Design review of a minibinder against A7TQS6

The target is the protein with UniProt accession A7TQS6, or possibly one domain of it. Its site spans strands, helices and loops, and combines a hydrophobic patch with many acidic residues and a pair of lysines. All structures and binding outcomes here come from computation, not experiment.

Target sequence: MNEDGSVCNKILIAFQDNDQIANLKESVLGEVFRLDKANTNHDENIIKGLTWSTKYYEVRYDLYVDTFDDFEEWCKDLISSEYDDLREVLSGIIVIDSYTMEKDKIDQNKLLGQLGSVLQDKFFVFMNTNKDISQDVIDELNDDNSMQLTSDSGNSVEIINYHNVSNLKLNQYNEKIGFERVREIIDTCEWSGGHRVQTVEAKADSTDVDLESVFNRLKEARLKYLEIEDEDEREQFALEISNEFAEFLQ

Starting binder, 100 residues: MSTEELMEELQRLWEEARSTDDPEKFRELLERMLELAQEAMEQVPEGLSEEEREEYREAMERLIKMIQRAIDAVDNGDLKRARRLLMWIEILMDLYEELF

Structure prediction before any mutation:
């Protein structure tokens, strides 16, 4: 057991098994988790003792790398009650697969919603490898998913394009996209056992702020932001939140 | 055998199962893991409160069930699924080691 009594943090990342999987693994693990091919065993799907670091904190975590052939079968297993303990120990889940917009296929969005409904305070990312889905469509999907979340115990999936076809850094709402957005989600997820990291800016603002309180405030702010219907009020709220948390997140 | 010794042996068998290419050996190792997990459930660690003892029992039951699902997957010819379940078994073993 950790000295503070917390369970070691765990992240699950799962790749659809296709002819690009080796390239996708190298890219995603490298860009998100800073793992390069030389530093991991070729067959290693369990990577323990990693450190996630920001300007304000660092935490320890283990990374679990899964593969699957069929998203529906994988997703239904993970949703089932037999996996309750597994879901509870995760900090979050990242899935890498092709998102489909076809109405007459299995409703992928329904499955993502069902999985999200059983992932309480856990982040949930779907990294889409389908090049045909524009960032604007992704933004609308994410808005719809967030607005439909009515359960206090659930979380909505965030769909993030793996490919940056338009070579943009920000979306239409001035939010990070791609790998930078994935890292931002992990930066702000609910960790256990976080340790304060001292920096020049952190020293100037070092009032022993409770990291769990900061994470909870950020989560509440995100939900509140999504409830605001007026565009001008949303922008003003986002500016206020950015100012409030600038000292912790940068 | 103490619970600690049983869990250490379970970890050793897990490592061997992870590295084994032979499906018949893989299944044999899973059966041995199942036996150890069942014995570990009967050997509740000393010093646990009544609530902790119940949590331990429930945790070991979930571990046992997951090992059985891996054996079932091998018996159904789904070795890919069985090897994926081995990863989930490690997560459960790591989680439950902390109840120690």
């Amino acid at each position: 057991m950790n000295e503070d009594g917390s369970v070691c943090n765990k992240i699950l990342i799962a790749f659809q098994d296709n002819d690009q999987i080796a390239n996708l693994k190298e890219s995603v693990l490298g860009e998100v988790f800073r793992l390069d091919k030389a530093n991991t065993n070729h067959d290693e799907n369990i990577i323990k003792g990693l450190t996630w670091s920001t300007k304000y904190y660092e935490v320890r975590y283990d990374l679990y790398v899964d593969t699957f052939d069929d998203f529906e079968e994988w997703c239904k297993d993970l949703i089932s009650s037999e996996y309750d303990d597994l879901r509870e120990v995760l900090s979050g889940i990242i899935v890498i697969d092709s998102y489909t917009m076809e109405k007459d296929k299995i409703d992928q969005n329904k499955l993502l919603g069902q999985l999200g409904s059983v992932l309480q305070d856990k982040f949930f990312v779907f990294m889409n490898t389908n090049k045909d889905i524009s960032q604007d469509v992704i933004d609308e999907l994410n808005d719809d998913n967030s607005m439909q979340l009515t359960s206090d115990s659930g979380n909505s999936v965030e769909i993030i394009n793996y490919h940056n076809v338009s070579n943009l850094k920000l979306n239409q709402y001035n939010e990070k996209i791609g790998f930078e957005r994935v890292r931002e989600i992990i930066d702000t997820c609910e960790w256990s056992g976080g340790h304060r990291v001292q920096t020049v800016e952190a020293k100037a603002d070092s009032t022993d702020v409770d990291l769990e309180s900061v994470f909870n405030r950020l989560k509440e702010a995100r939900l509140k932001y999504l409830e605001i219907e007026d565009e001008d009020e949303r922008e003003q709220f986002a500016l206020e939140i950015s100012n409030e948390f600038a000292e912790f997140l940068q | 055998m103490s619970t600690e010794e049983l869990m250490e042996e379970l970890q050793r068998l897990w490592e061997e199962a992870r590295s084994t290419d032979d499906p018949e050996k893989f299944r044999e190792l899973l059966e041995r893991m199942l036996e150890l997990a069942q014995e570990a459930m009967e050997q509740v660690p000393e010093g646990l409160s009544e609530e902790e003892r119940e949590e331990y029992r429930e945790a070991m039951e979930r571990l046992i069930k997951m090992i059985q699902r891996a054996i079932d997957a091998v018996d159904n010819g789904d070795l890919k699924r069985a090897r994926r379940l081995l990863m989930w078994i490690e997560i459960l073993m790591d989680l439950y080691e902390e109840l120690f």

Binder helix 4 supplies most of the starting interface. Its M87, W88, I91 and L95 cover target L12, I46, Y64, L78, Y83, L86 and V89. At one end, binder K80 and R81 pair with target acids; toward the other, E90 and D94 pair with the lysines. Binder helix 1 meets the target loop at E44 and I46, while helix 3 lies against target E82, Y83 and D85. Each mutant is made from, and compared with, the best design so far.

1. S49D ranks about the same as the starting design and is not kept. Neither serine nor aspartate at this binder loop position holds a contact with the target, so the added charge has no evident partner.

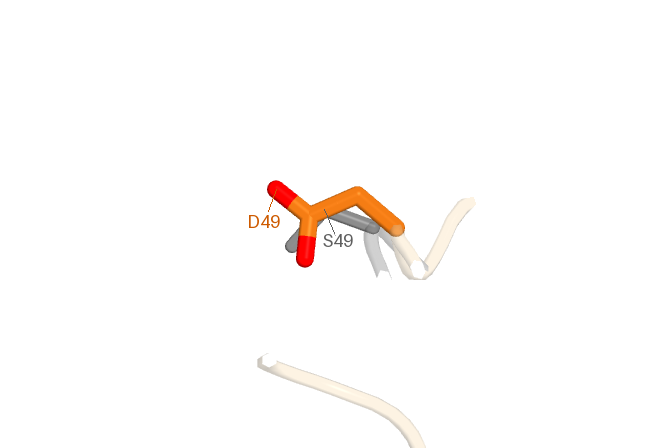
S49D with the old binder laid onto the new pose, the old side chain gray and the new one orange; target residues, blue in close-ups, are too distant to appear. Dashes in these pictures mark polar contacts in a single prediction; a bond that most other predictions lack is treated as absent in the text.

2. V44A+L85Y comes out ahead in the prediction, and both substitutions are carried forward. On helix 4, L85 only grazes target Y83, whereas Y85 rests against target D77 and hydrogen-bonds to it. Loop position 44 has no lasting target contact in either form. A hydroxyl reaching an acid is a plausible source of the gain, although neither substitution is tested alone.

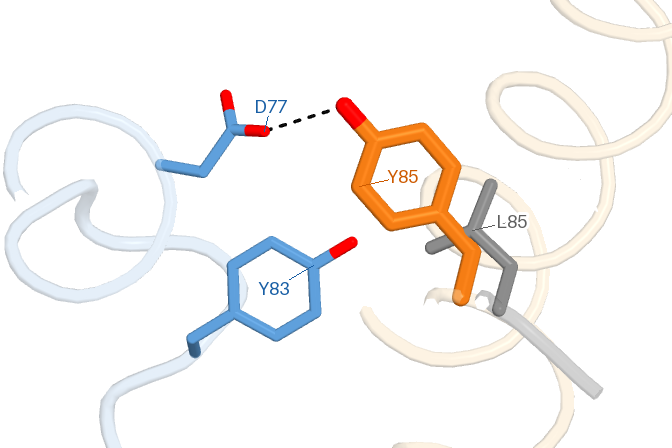
L85Y beside target D77 and Y83.

3. M66F+I91L ranks worse and is dropped. On helix 3, F66 retains methionine's contact with target Y83 and adds L86. On helix 4, L91 still touches target Y64 and L86, but packing against target K10 replaces a backbone hydrogen bond to it. This mutant alone cannot show which substitution is responsible.

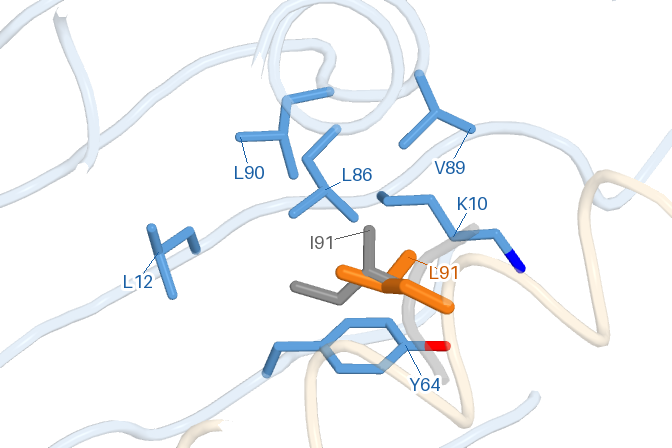
I91L among target K10, L12, Y64, L86, V89 and L90.

4. The calculation disfavors M66Y, so methionine stays. Tyrosine extends the contact from target Y83 to L86, but brings a hydroxyl toward a hydrophobic surface. Partly burying that polar group may cost more than the extra packing returns.

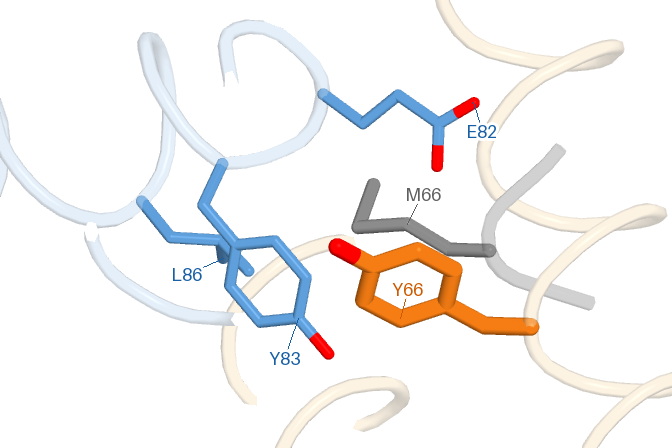
M66Y near target E82, Y83 and L86.

5. M66F alone leaves the ranking essentially unchanged and is not adopted. Phenylalanine lies against target Y83, as methionine does. A ring is therefore tolerated here, which points to the hydroxyl as tyrosine's likely liability.

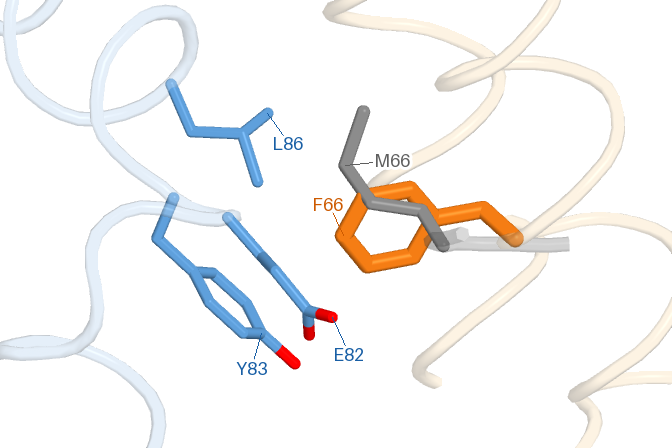
M66F near target E82, Y83 and L86.

6. I91L alone is inferior by the score, and isoleucine remains. Leucine keeps target Y64 and L86 and reaches V89, but the backbone hydrogen bond to target K10 disappears. Moving the side-chain branch outward may alter how helix 4 sits in this background. The result also suggests that I91L drives the loss in mutant 3.

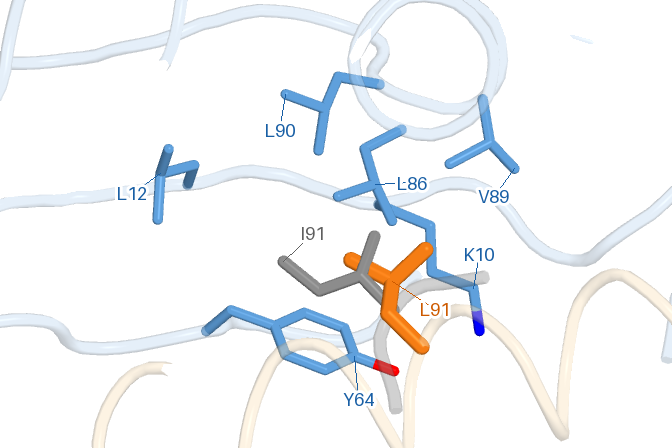
I91L with target K10, Y64, L86, V89 and their neighbors.

7. R18Y ranks slightly better and joins the best design so far. On helix 1, arginine touches target I46 and forms a salt bridge with D43; tyrosine keeps only I46. Elsewhere, binder E90 regains a hydrogen bond to target Y64. An aromatic ring may suit the isoleucine better than a flexible, charged side chain does, though the margin is small.

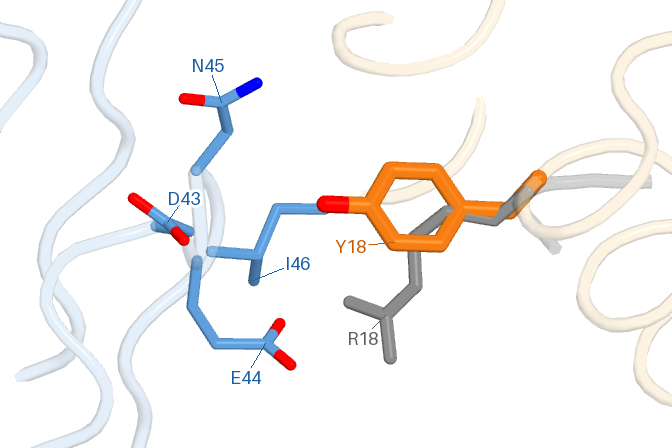
R18Y beside target D43, E44, N45 and I46.

8. M66F+K80R+D94E+L95I+E98A comes out level in the prediction and is not kept. F66 adds target L86. On helix 4, R80 preserves the salt bridges to target D17 and D69, and I95 preserves leucine's contacts. The longer E94 pairs with both target K10 and K48, where aspartate reaches only K10. A98, however, gives up glutamate's packing against target M1 and V7. Gains and losses may cancel.

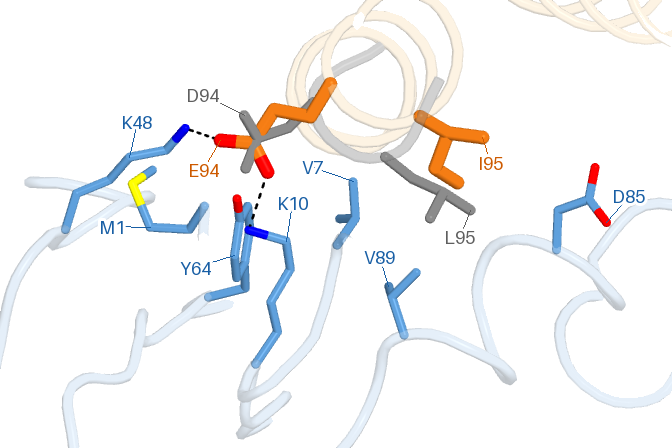
D94E and L95I with target residues including V7, K10, K48, D85 and V89.

9. I91L+L95I is predicted to destabilize the complex and is discarded. L91 adds target K10 and V89 to its packing, while I95 loses target V7. Binder R81 also loses its salt bridge to target D77. I91 shows no hydrogen bond to K10 in this background, so loss of that bond cannot be a general explanation for leucine's setbacks.

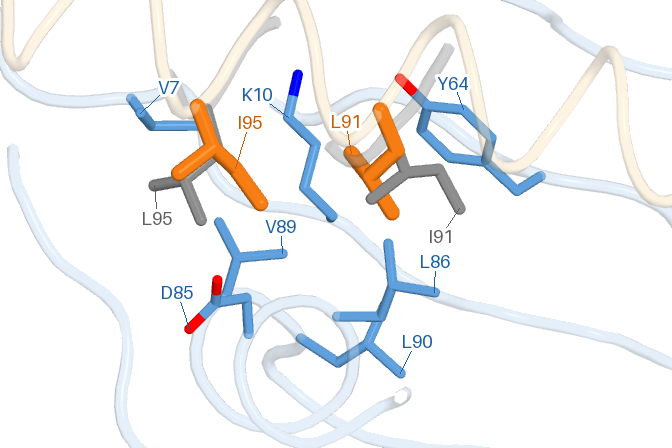
I91L and L95I with target residues including V7, K10, Y64, L86 and V89.

10. M7L+M66F+I91L+L95I roughly ties with the best design so far, which stands. L91 packs as in mutant 9, I95 trades target V7 and D85 for L86, and F66 also reaches L86. Position 7, on helix 1, makes no persistent target contact. Adding M7L and M66F appears to offset the previous pair's penalty, perhaps through joint packing around target L86.

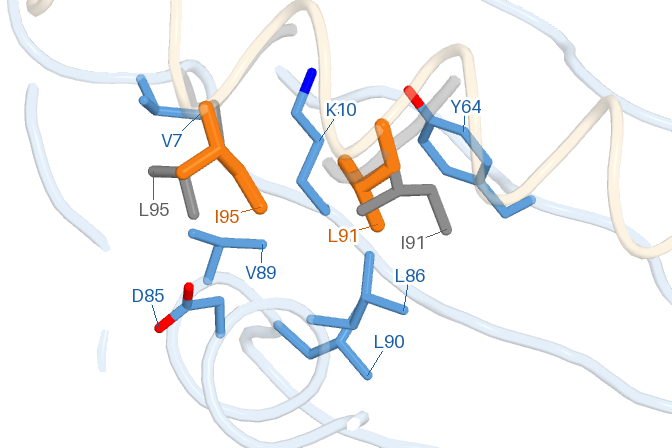
I91L and L95I near target K10, Y64, D85, L86, V89 and their neighbors.

11. S19D+K80R+I91L+D94E+L95I is slightly favored by the calculation, and the whole set is carried forward. L91 and I95 both touch target L86 and V89. E94 adds a salt bridge to target K48 while keeping K10, and R80 keeps its acidic partners while shifting its packing from target D69 to T67. Position 19, on helix 1, stays out of the interface. The pair that loses in mutant 9 is thus acceptable in this company. The longer charged side chains may compensate, but they bring no net gain in mutant 8, so the credit belongs to the combination.

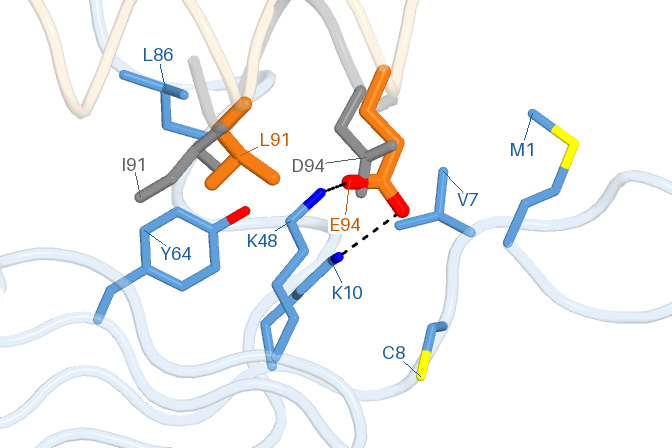
D94E and I91L with target residues including V7, K10, K48, Y64 and L86.

12. Y18N+R84N makes no clear difference to the ranking and is set aside. Y18, which by now hydrogen-bonds to target E44 and the backbone of N45 and I46, gives way to an asparagine with no stable contact. On helix 4, N84 replaces arginine's salt bridge to target D66 with hydrogen bonds to N45, D66 and T67, retaining the bond to the T67 backbone. This polar network may make up for the lost contacts.

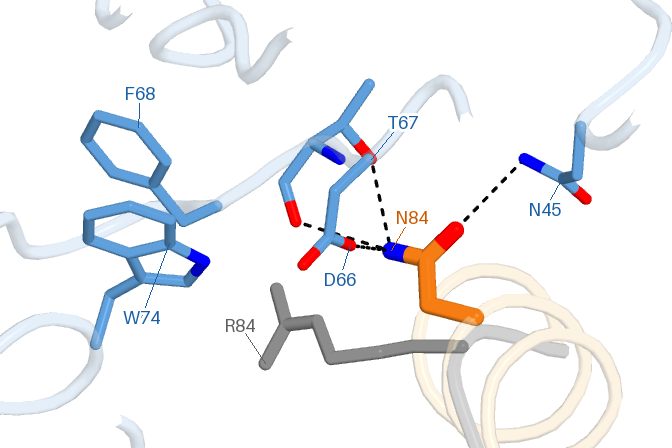
R84N among target N45, D66, T67, F68 and W74.

13. With D19S+Q43L, the prediction is about even, and neither substitution is kept. Position 19 and loop position 43 do not engage the target before or after. This suggests, without isolating it, that S19D contributes little to mutant 11.

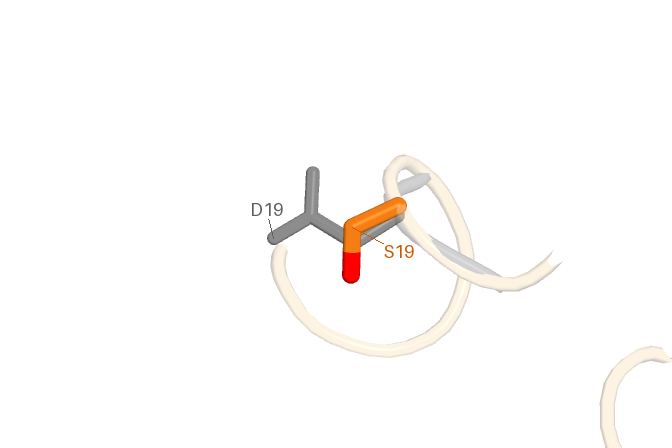
D19S, with no target residue near enough to draw.

14. L48E+Y56F+M66F is slightly superior by the score and becomes the best design so far. F66 adds target L86 to the Y83 contact, and binder W88 gains packing against target L78. Loop position 48 and helix 3 position 56 have no sustained target contact. Since M66F alone is neutral in an earlier background, the gain may depend on its new neighbors or on effects within the binder; the contacts do not settle this.

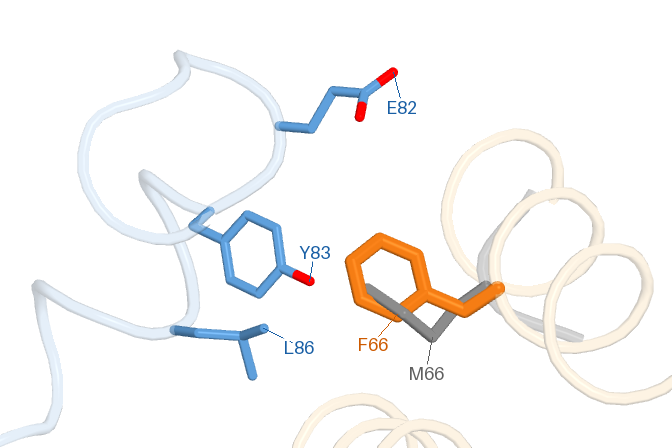
M66F beside target E82, Y83 and L86.

15. F66T+W88V comes out behind in the prediction and is rejected. On helix 4, W88 spans target L12, L78, Y83 and L86, while valine reaches only Y83. T66 loses phenylalanine's contacts with target Y83 and L86. The smaller side chains probably leave the hydrophobic patch poorly covered, although their separate shares of the loss are unknown.

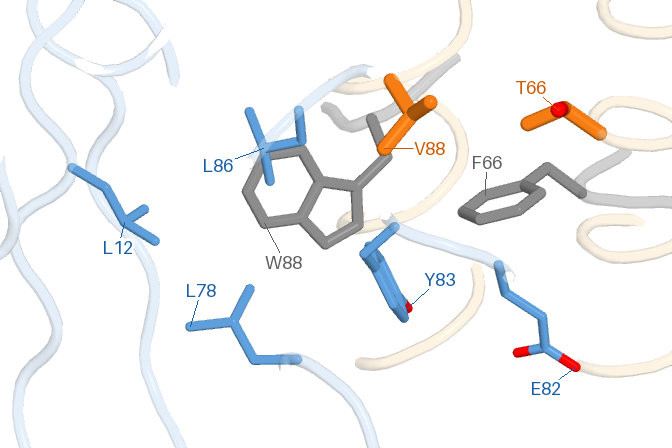
W88V and F66T with target L12, L78, E82, Y83 and L86.

The overall best is mutant 14, which ranks far better than the start and has a confidently predicted interface. It carries R18Y+S19D+V44A+L48E+Y56F+M66F+K80R+L85Y+I91L+D94E+L95I.

Final sequence: MSTEELMEELQRLWEEAYDTDDPEKFRELLERMLELAQEAMEQAPEGESEEEREEFREAMERLIKFIQRAIDAVDNGDLRRARRYLMWIELLMEIYEELF

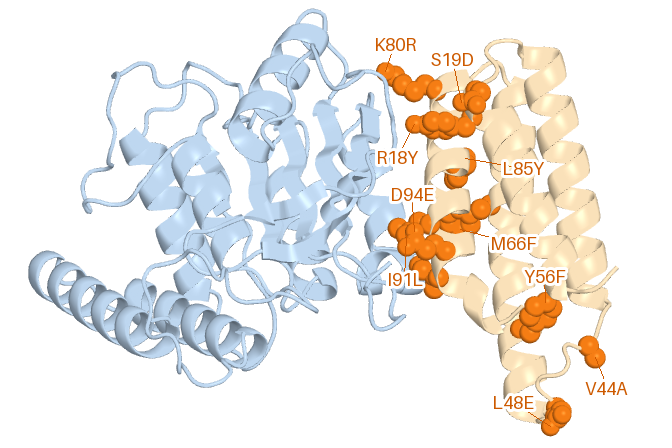
The whole final complex, with the target pale blue, the binder pale orange and side chains that differ from the start as orange spheres.

The predictions favor a binder that covers the hydrophobic patch with large nonpolar side chains. Binder W88 spans target L12, L78, Y83 and L86, with phenylalanine or methionine at 66 also against Y83, while binder W14 and M87 cover target I46. Branched aliphatic residues at binder 91 and 95 continue this surface over target Y64, L86 and V89.

Around that center, the favored designs match the target's charges. Binder R62, K65, R69, R80, R81 and R84 face acids, while binder E90 pairs with target K48 and E94 with both K10 and K48. Tyrosine at binder 18 offers a slight predicted gain, though asparagines at 18 and 84 together do about as well. Binder Y85 belongs to a favored pair, but its bond to target D77 is not among the final contacts.

The calculations argue against tyrosine at binder 66, against shrinking 66 and 88 together, and against introducing I91L alone or with only M66F or L95I. Substitutions confined to positions away from the target bring no predicted benefit in the mutants tried.